Designing a minibinder for a putative methylmalonyl-CoA epimerase

The binder covers a helix and the neighbouring loops and strands of its target, a putative methylmalonyl-CoA epimerase from the Terrabacteria group. This surface mixes charged side chains with nonpolar ones.

Target sequence: MFDAQRVVQIGVVVKNLDEAMQYYAENFGMGPFALMDSDVAAANYYGQRRPQHNRIALCRLGPVVFELIECLSGDCVHADYLKEHGEGVDHICFQVDNLEEEIKAFEARGFRYIEGDEREGFAYIDGDKVGGMKIEMVDYDMMAFYEKLLEEQNEGKE

Starting binder, 66 residues: MRYRLGGFIVSLIPKKAEYYEDEDGYEVLALEVRANYYDADDEFLFTRDYPFIFKKVDGRWRLIAS

Co-folded model of the target and the binder:
């Protein structure tokens, strides 16, 4: 069952990832950022298999992960957001126990499953878009994902 | 995150994490990891679940069991 108290991430779409990281680090002490280059040949985008390539930066923000996304190429809902709104808060992400069941439950209520990969454990749904934000669901531990990614980044220096 | 392993592309996803302190006072991270395997053309092959156990040593997580 979806639980609004299980918030795990806030996602922001930006035009320039390096500038955004610098802004948040210098002005608010946010970080350390873990970087991910997400280049997927066949992501699910509105029921179609489409390539997408994004740069992503993650950091801890209290009990949640703060995500910055720069779209480099391809088709994705974050690129759509940037085109329509410019930079801004793209989504809030919640952890669920069973992603497939939650997607079905939301679709039965008139929401659309607009982008995701159930094998990779994430899905974006779009309803009335109050405030311009999407809702994301993940079936994994977002903070553990960030910590693992940061550790791998540090090991690469050795 | 995707890794190249023996002709496969592998994605590792930490489904669950449990943090605790062991009997000797070391910090432990127990993960239930979903591993997705893809071929070189990024086509899905199969999924496997693995337990991964890490112990924090000198400020770094080190894999001690899987």
């Amino acid at each position: 069952m979806f639980d609004a108290q299980r918030v795990v991430q806030i996602g922001v779409v930006v035009k320039n990832l390096d500038e955004a990281m610098q802004y948040y680090a210098e002005n608010f002490g946010m970080g350390p950022f873990a970087l991910m280059d997400s280049d997927v040949a066949a992501a699910n985008y509105y029921g179609q298999r489409r390539p997408q390539h994004n740069r992503i930066a993650l950091c801890r923000l209290g009990p949640v992960v703060f995500e910055l996304i720069e779209c480099l190429s391809g088709d994705c809902v974050h690129a759509d957001y940037l085109k329509e709104h410019g930079e801004g808060v793209d989504h809030i992400c919640f952890q669920v126990d069973n992603l497939e069941e939650e997607i079905k439950a939301f679709e039965a209520r008139g929401f659309r499953y607009i982008e995701g990969d159930e094998r990779e454990g994430f899905a974006y749904i779009d309803g009335d878009k109050v405030g311009g934000m999407k809702i994301e669901m993940v079936d994994y531990d977002m903070m553990a994902f960030y910590e693992k990614l940061l550790e791998e980044q540090n090991e690469g220096k050795e | 995150m995707r890794y190249r392993l023996g002709g496969f592309i592998v994605s590792l996803i930490p489904k669950k994490a449990e943090y605790y302190e062991d009997e000797d006072g070391y910090e432990v991270l127990a993960l239930e990891v979903r591993a997705n395997y893809y071929d070189a053309d990024d086509e899905f092959l199969f999924t496997r679940d693995y337990p991964f156990i890490f112990k924090k040593v000198d400020g770094r997580w080190r894999l001690i069991a899987s």

All structures and binding effects described here are computed predictions, not measurements. Each design is made from the current lead, the best so far, and compared with it.

Binder W61, in strand 5, rests against target E151. What does W61Y do?

Prediction: The design scores far below the current lead and cannot be placed reliably on the target. The smaller ring may fail to replace tryptophan's broad surface, at the interface or within the binder's fold.

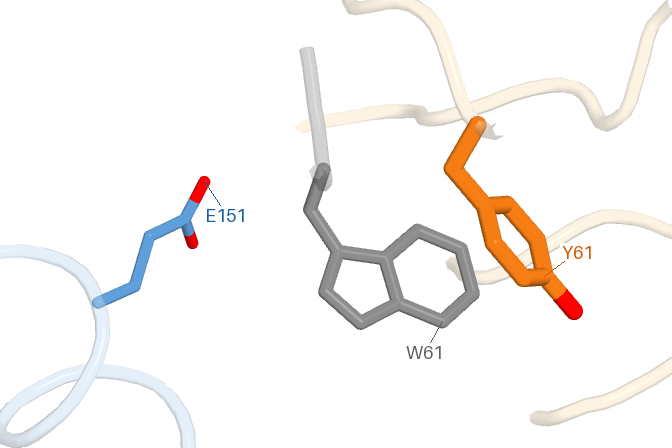
W61Y is overlaid on the earlier pose near target E151, with the old side chain gray, the new one orange and the target blue. These views use one predicted model apiece and draw its polar contacts as dashes; the description keeps to bonds found in a majority of the models.

Binder R34, in strand 3, hydrogen-bonds to the target's R119 backbone and forms a salt bridge with its D139. Binder R60, in strand 5, touches and pairs with target E158. How does R34T+R60K fare?

Prediction: It scores far below the lead, with no dependable binding arrangement. Threonine probably cannot reproduce arginine's reach or charge pairing, but the effects of the two replacements cannot be separated.

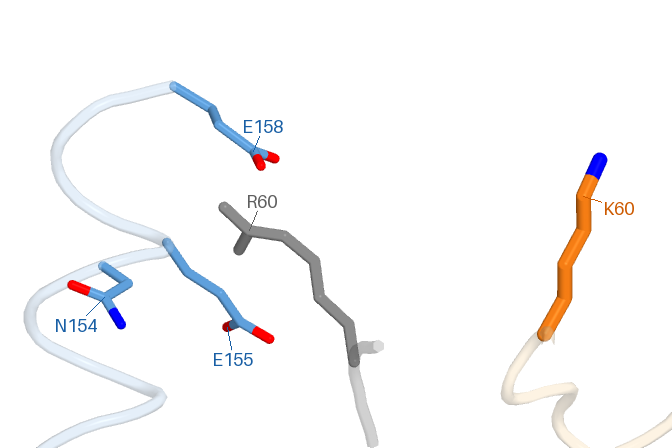
R60K is overlaid on the earlier pose near target N154, E155 and E158.

Binder R62, in strand 5, has no lasting contact with the target. What follows from R62Q?

Prediction: This design scores below the lead, and its position on the target is uncertain. The contacts do not explain the drop.

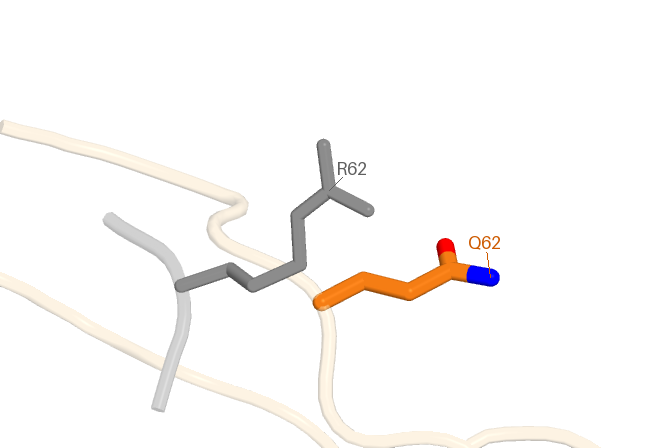
R62Q is overlaid on the earlier pose, with no target residue close enough to draw.

Neither binder L12, in strand 2, nor binder E27, in strand 3, touches the target consistently. Where does L12E+E27L land?

Prediction: It scores above the starting design and becomes the current lead. Binder E12 forms a salt bridge with target K148, though it also lies near the like-charged target E152. Binder V33 and F52 now touch that lysine, and binder R2 meets target V40. Hydrogen bonds from binder Y3 and Y19 to the target helix disappear, as does packing of binder N36 against target R119. The new charge pair plausibly helps, but L27 could contribute through the fold despite making no steady target contact.

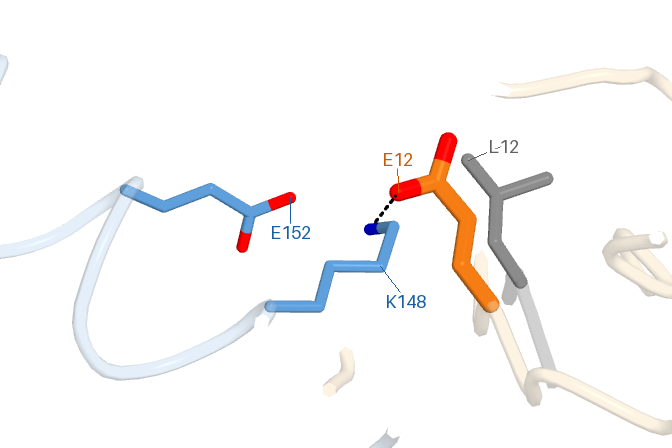
L12E is shown with target K148 and E152.

Binder F44, in a loop, lies against target R119. What is the effect of F44Y?

Prediction: The design scores about level with the lead and is not kept. Tyrosine makes the same contact, suggesting that its hydroxyl adds little.

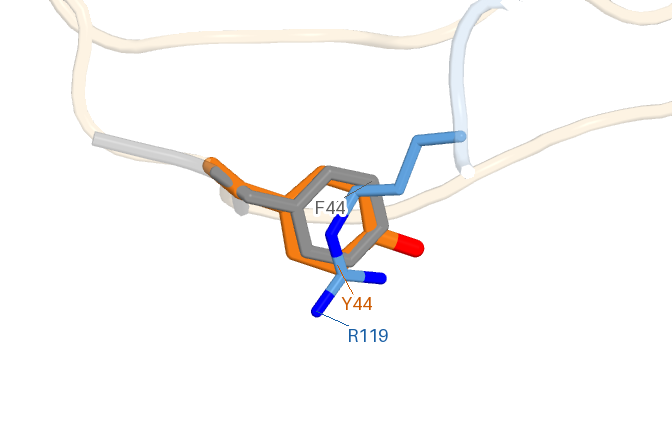
F44Y is shown with target R119.

Binder F54, in strand 4, leans on target K148 and E151. How does F54Y compare?

Prediction: Scoring above the lead, it is carried forward. Binder Y54 still touches target E151 but no longer packs against the lysine. A hydroxyl may suit these charged surroundings, although no new contact accounts for the gain.

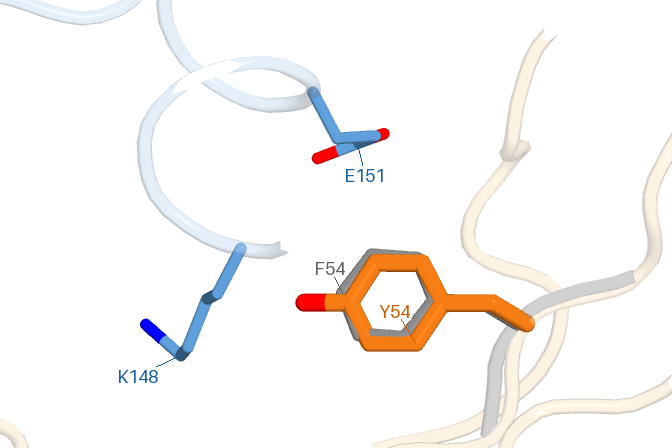
F54Y is shown with target K148 and E151.

In this lead, binder F44 still rests on target R119. What does F44Y do here?

Prediction: Again it scores roughly even, and phenylalanine stays. Either ring appears able to lie against the arginine.

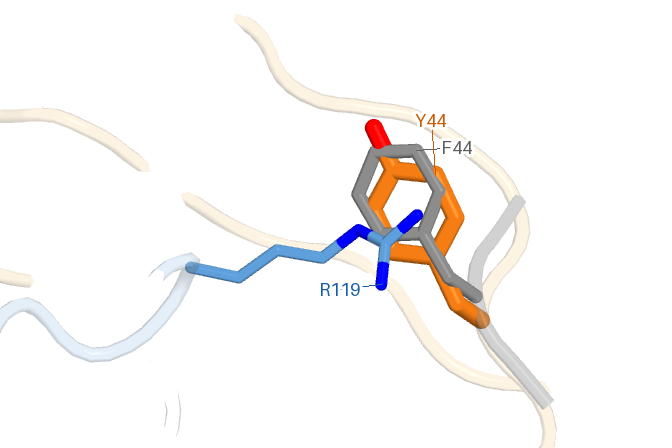
F44Y is shown beside target R119.

Binder I13, in strand 2, sits against target E120 and Y140. What happens with I13M?

Prediction: It scores about the same as the lead, which stands. Methionine reaches both residues, so its flexible chain seems an adequate substitute, although binder E12 loses its packing against target K148.

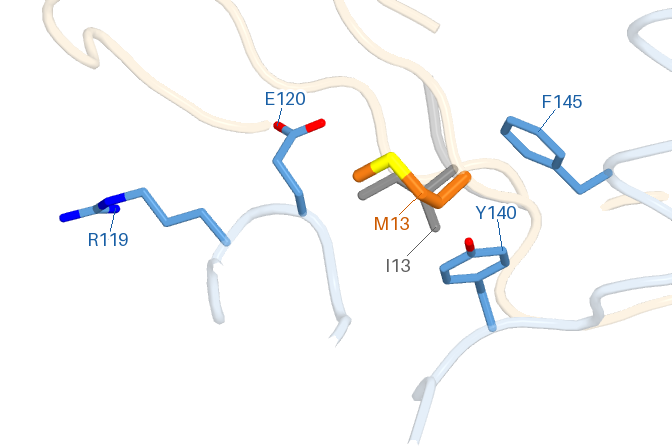
I13M is shown with target R119, E120, Y140 and F145.

Binder Y19, in strand 2, only grazes target M143, A144 and E147. How does Y19N turn out?

Prediction: The replacement scores below the lead. Asparagine makes no consistent target contact, and packing between binder E12 and target K148 is lost. The ring may provide useful cover or support the strand, a shape that asparagine generally favors less.

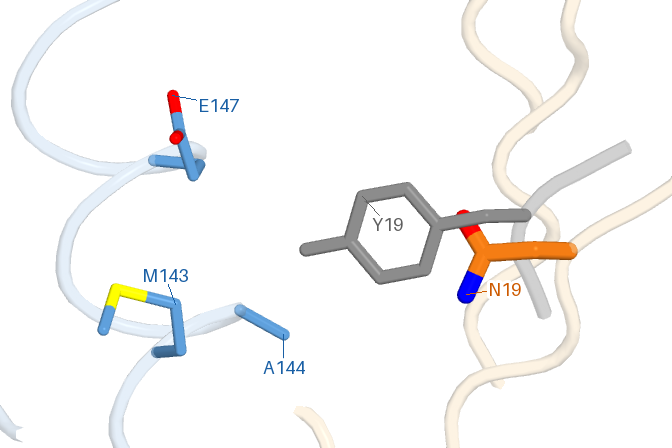
Y19N is shown with target M143, A144 and E147.

Binder R2, in strand 1, touches target V40, while binder I13 contacts target E120 and Y140. What comes of R2I+I13Y?

Prediction: The pair scores far below the lead. Binder I2 only brushes target S38 and V40. Binder Y13 hydrogen-bonds to the target's R119 backbone and presses against its R119, E120, Y140 and F145. Binder Y38 gains packing against target E120, while binder E12 loses it against target K148. Crowding by tyrosine or removal of the arginine could be responsible, but neither replacement is tested alone.

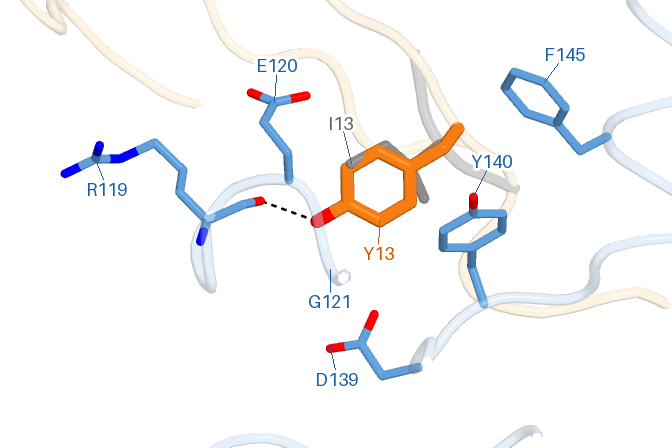
I13Y is shown with target R119, E120, G121, D139, Y140 and F145.

Binder D42, in a loop, touches target A41 and hydrogen-bonds to its backbone. What does D42I bring?

Prediction: It scores far below the lead, and no trustworthy placement emerges. Isoleucine branches close to the backbone and may fit this loop poorly.

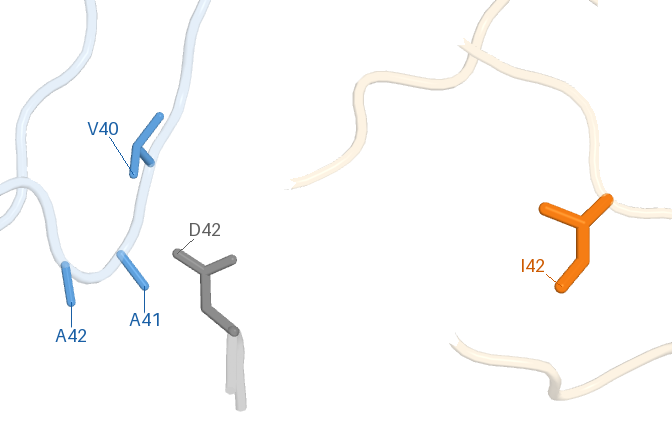
D42I is overlaid on the earlier pose near target V40, A41 and A42.

Binder S11, in strand 2, hydrogen-bonds to target E120. Where does S11N stand?

Prediction: This one scores below the lead. Asparagine keeps the hydrogen bond and adds packing against the same glutamate, so the contacts offer no clear explanation. The smaller serine may simply fit better.

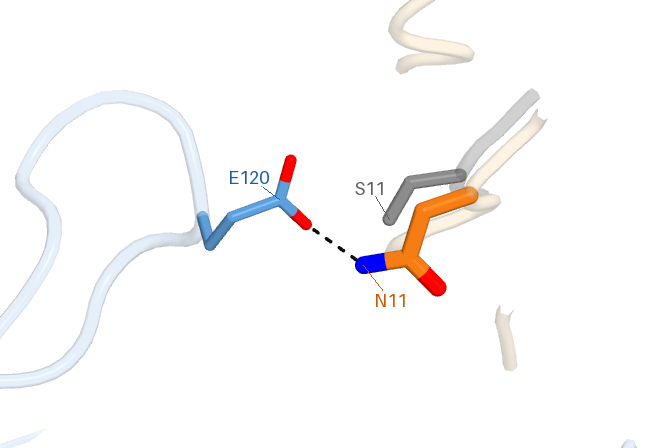
S11N is shown with target E120.

The ring of binder F44 contacts target R119. How does F44H perform?

Prediction: It scores on a par with the lead and is not adopted. Histidine maintains the contact, though binder D42 stops packing against target A41. A flat ring seems sufficient at binder position 44.

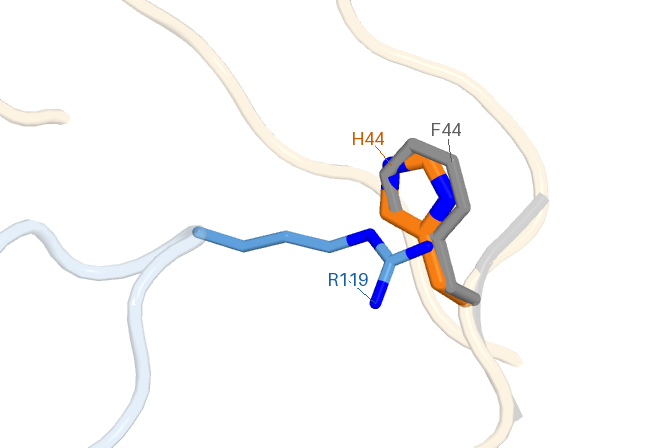
F44H is shown with target R119.

Binder D42 retains its packing and hydrogen bond with target A41. What is the result of D42Y?

Prediction: The design scores about level, so the lead is unchanged. Tyrosine lies against target V40 and A42 instead, and binder R2 gains a salt bridge with target E120. These contacts may offset the missing hydrogen bond, whose loss alone seems unlikely to explain D42I.

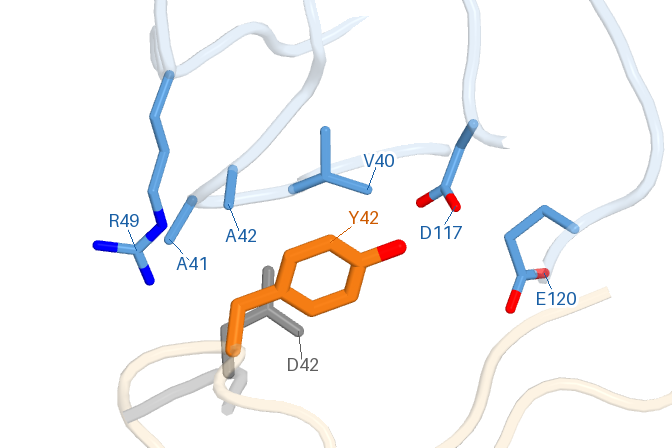
D42Y is shown with target V40, A41, A42, R49, D117 and E120.

Binder F52, in strand 4, rests against target K148. How does F52E fare?

Prediction: It scores above the current lead and takes its place. Binder E52 forms a salt bridge with target K148, which also gains a hydrogen bond with binder Y54 and packing from binder M1, while losing contact with binder L31. Against target E151, packing by binder R60 appears and that by binder Y54 goes. The lysine's charged tip probably prefers a carboxylate to a nonpolar ring.

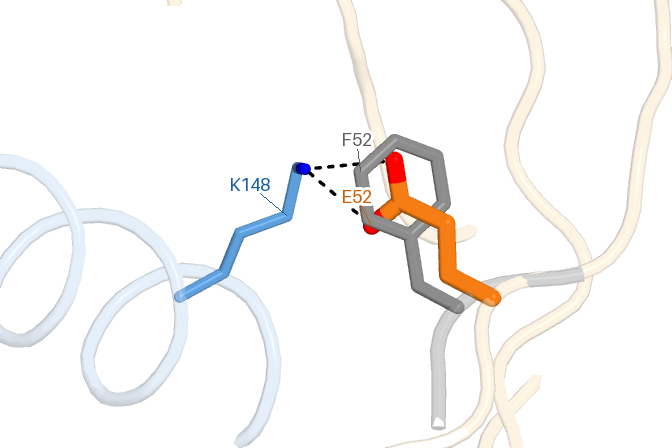
F52E is shown with target K148.

Binder A17, in strand 2, sits against target D141. What does A17Y change?

Prediction: The design scores far below the lead. Tyrosine touches target D141 and A144, and binder Y19, R34 and N36 gain contacts. However, binder W61 loses its hydrogen bond and packing with target E147, and binder R60 its packing with target E151. The bulky ring may shift the binder against the helix.

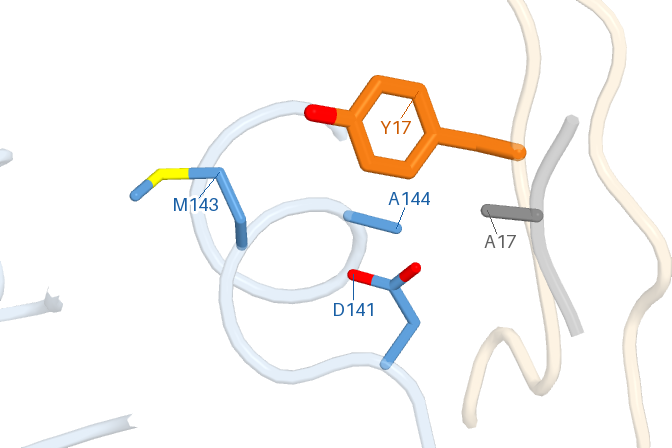
A17Y is shown with target D141, M143 and A144.

Binder I13 now contacts target E120, Y140 and F145. Binder R60 lies against target E151 and forms salt bridges with it and target E158. What happens with I13L+R60K?

Prediction: Together they score below the lead. Leucine keeps isoleucine's partners, but lysine pairs only with target E158. Binder Y19 and R34 gain polar contacts, while binder E43 loses its salt bridge with target R49 and binder W61 its packing with target E147. Lysine may span the two glutamates less well than arginine, though neither replacement is isolated.

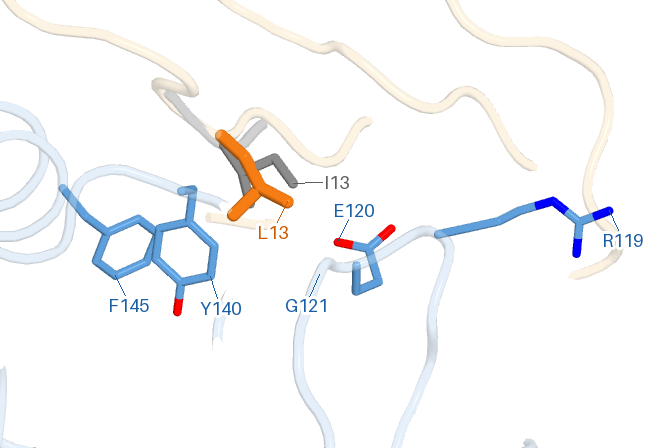
I13L is shown with target R119, E120, G121, Y140 and F145.

The best design overall carries L12E+E27L+F52E+F54Y. It scores far above the start, and its interface is predicted with confidence.

Final binder: MRYRLGGFIVSEIPKKAEYYEDEDGYLVLALEVRANYYDADDEFLFTRDYPEIYKKVDGRWRLIAS

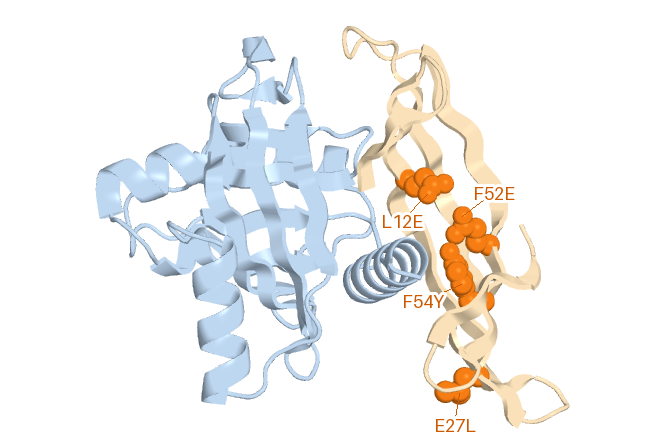
The final complex has the target in pale blue and the binder in pale orange, with side chains that differ from the start as orange spheres.

The predictions favor a binder that surrounds target K148 with polar partners: glutamate at binder position 52, tyrosine at 54 and glutamate at 12, the last tested only alongside E27L. Nearby, they favor keeping binder W61 against target E147 and E151, and probably binder R60 between target E151 and E158. Binder S11, N36 and Y38 supply hydrogen bonds to target E120, and binder P14 makes a backbone hydrogen bond with target D141.

Binder position 13 accepts isoleucine or methionine, 42 accepts aspartate or tyrosine, and 44 accepts each ring tried against target R119. The predictions disfavor tyrosine at binder positions 17 and 61, asparagine at 11 and 19, isoleucine at 42 and glutamine at 62, along with the pairs R34T+R60K, R2I+I13Y and I13L+R60K. Matching charge and size appears to matter more for predicted binding than simply adding contacts.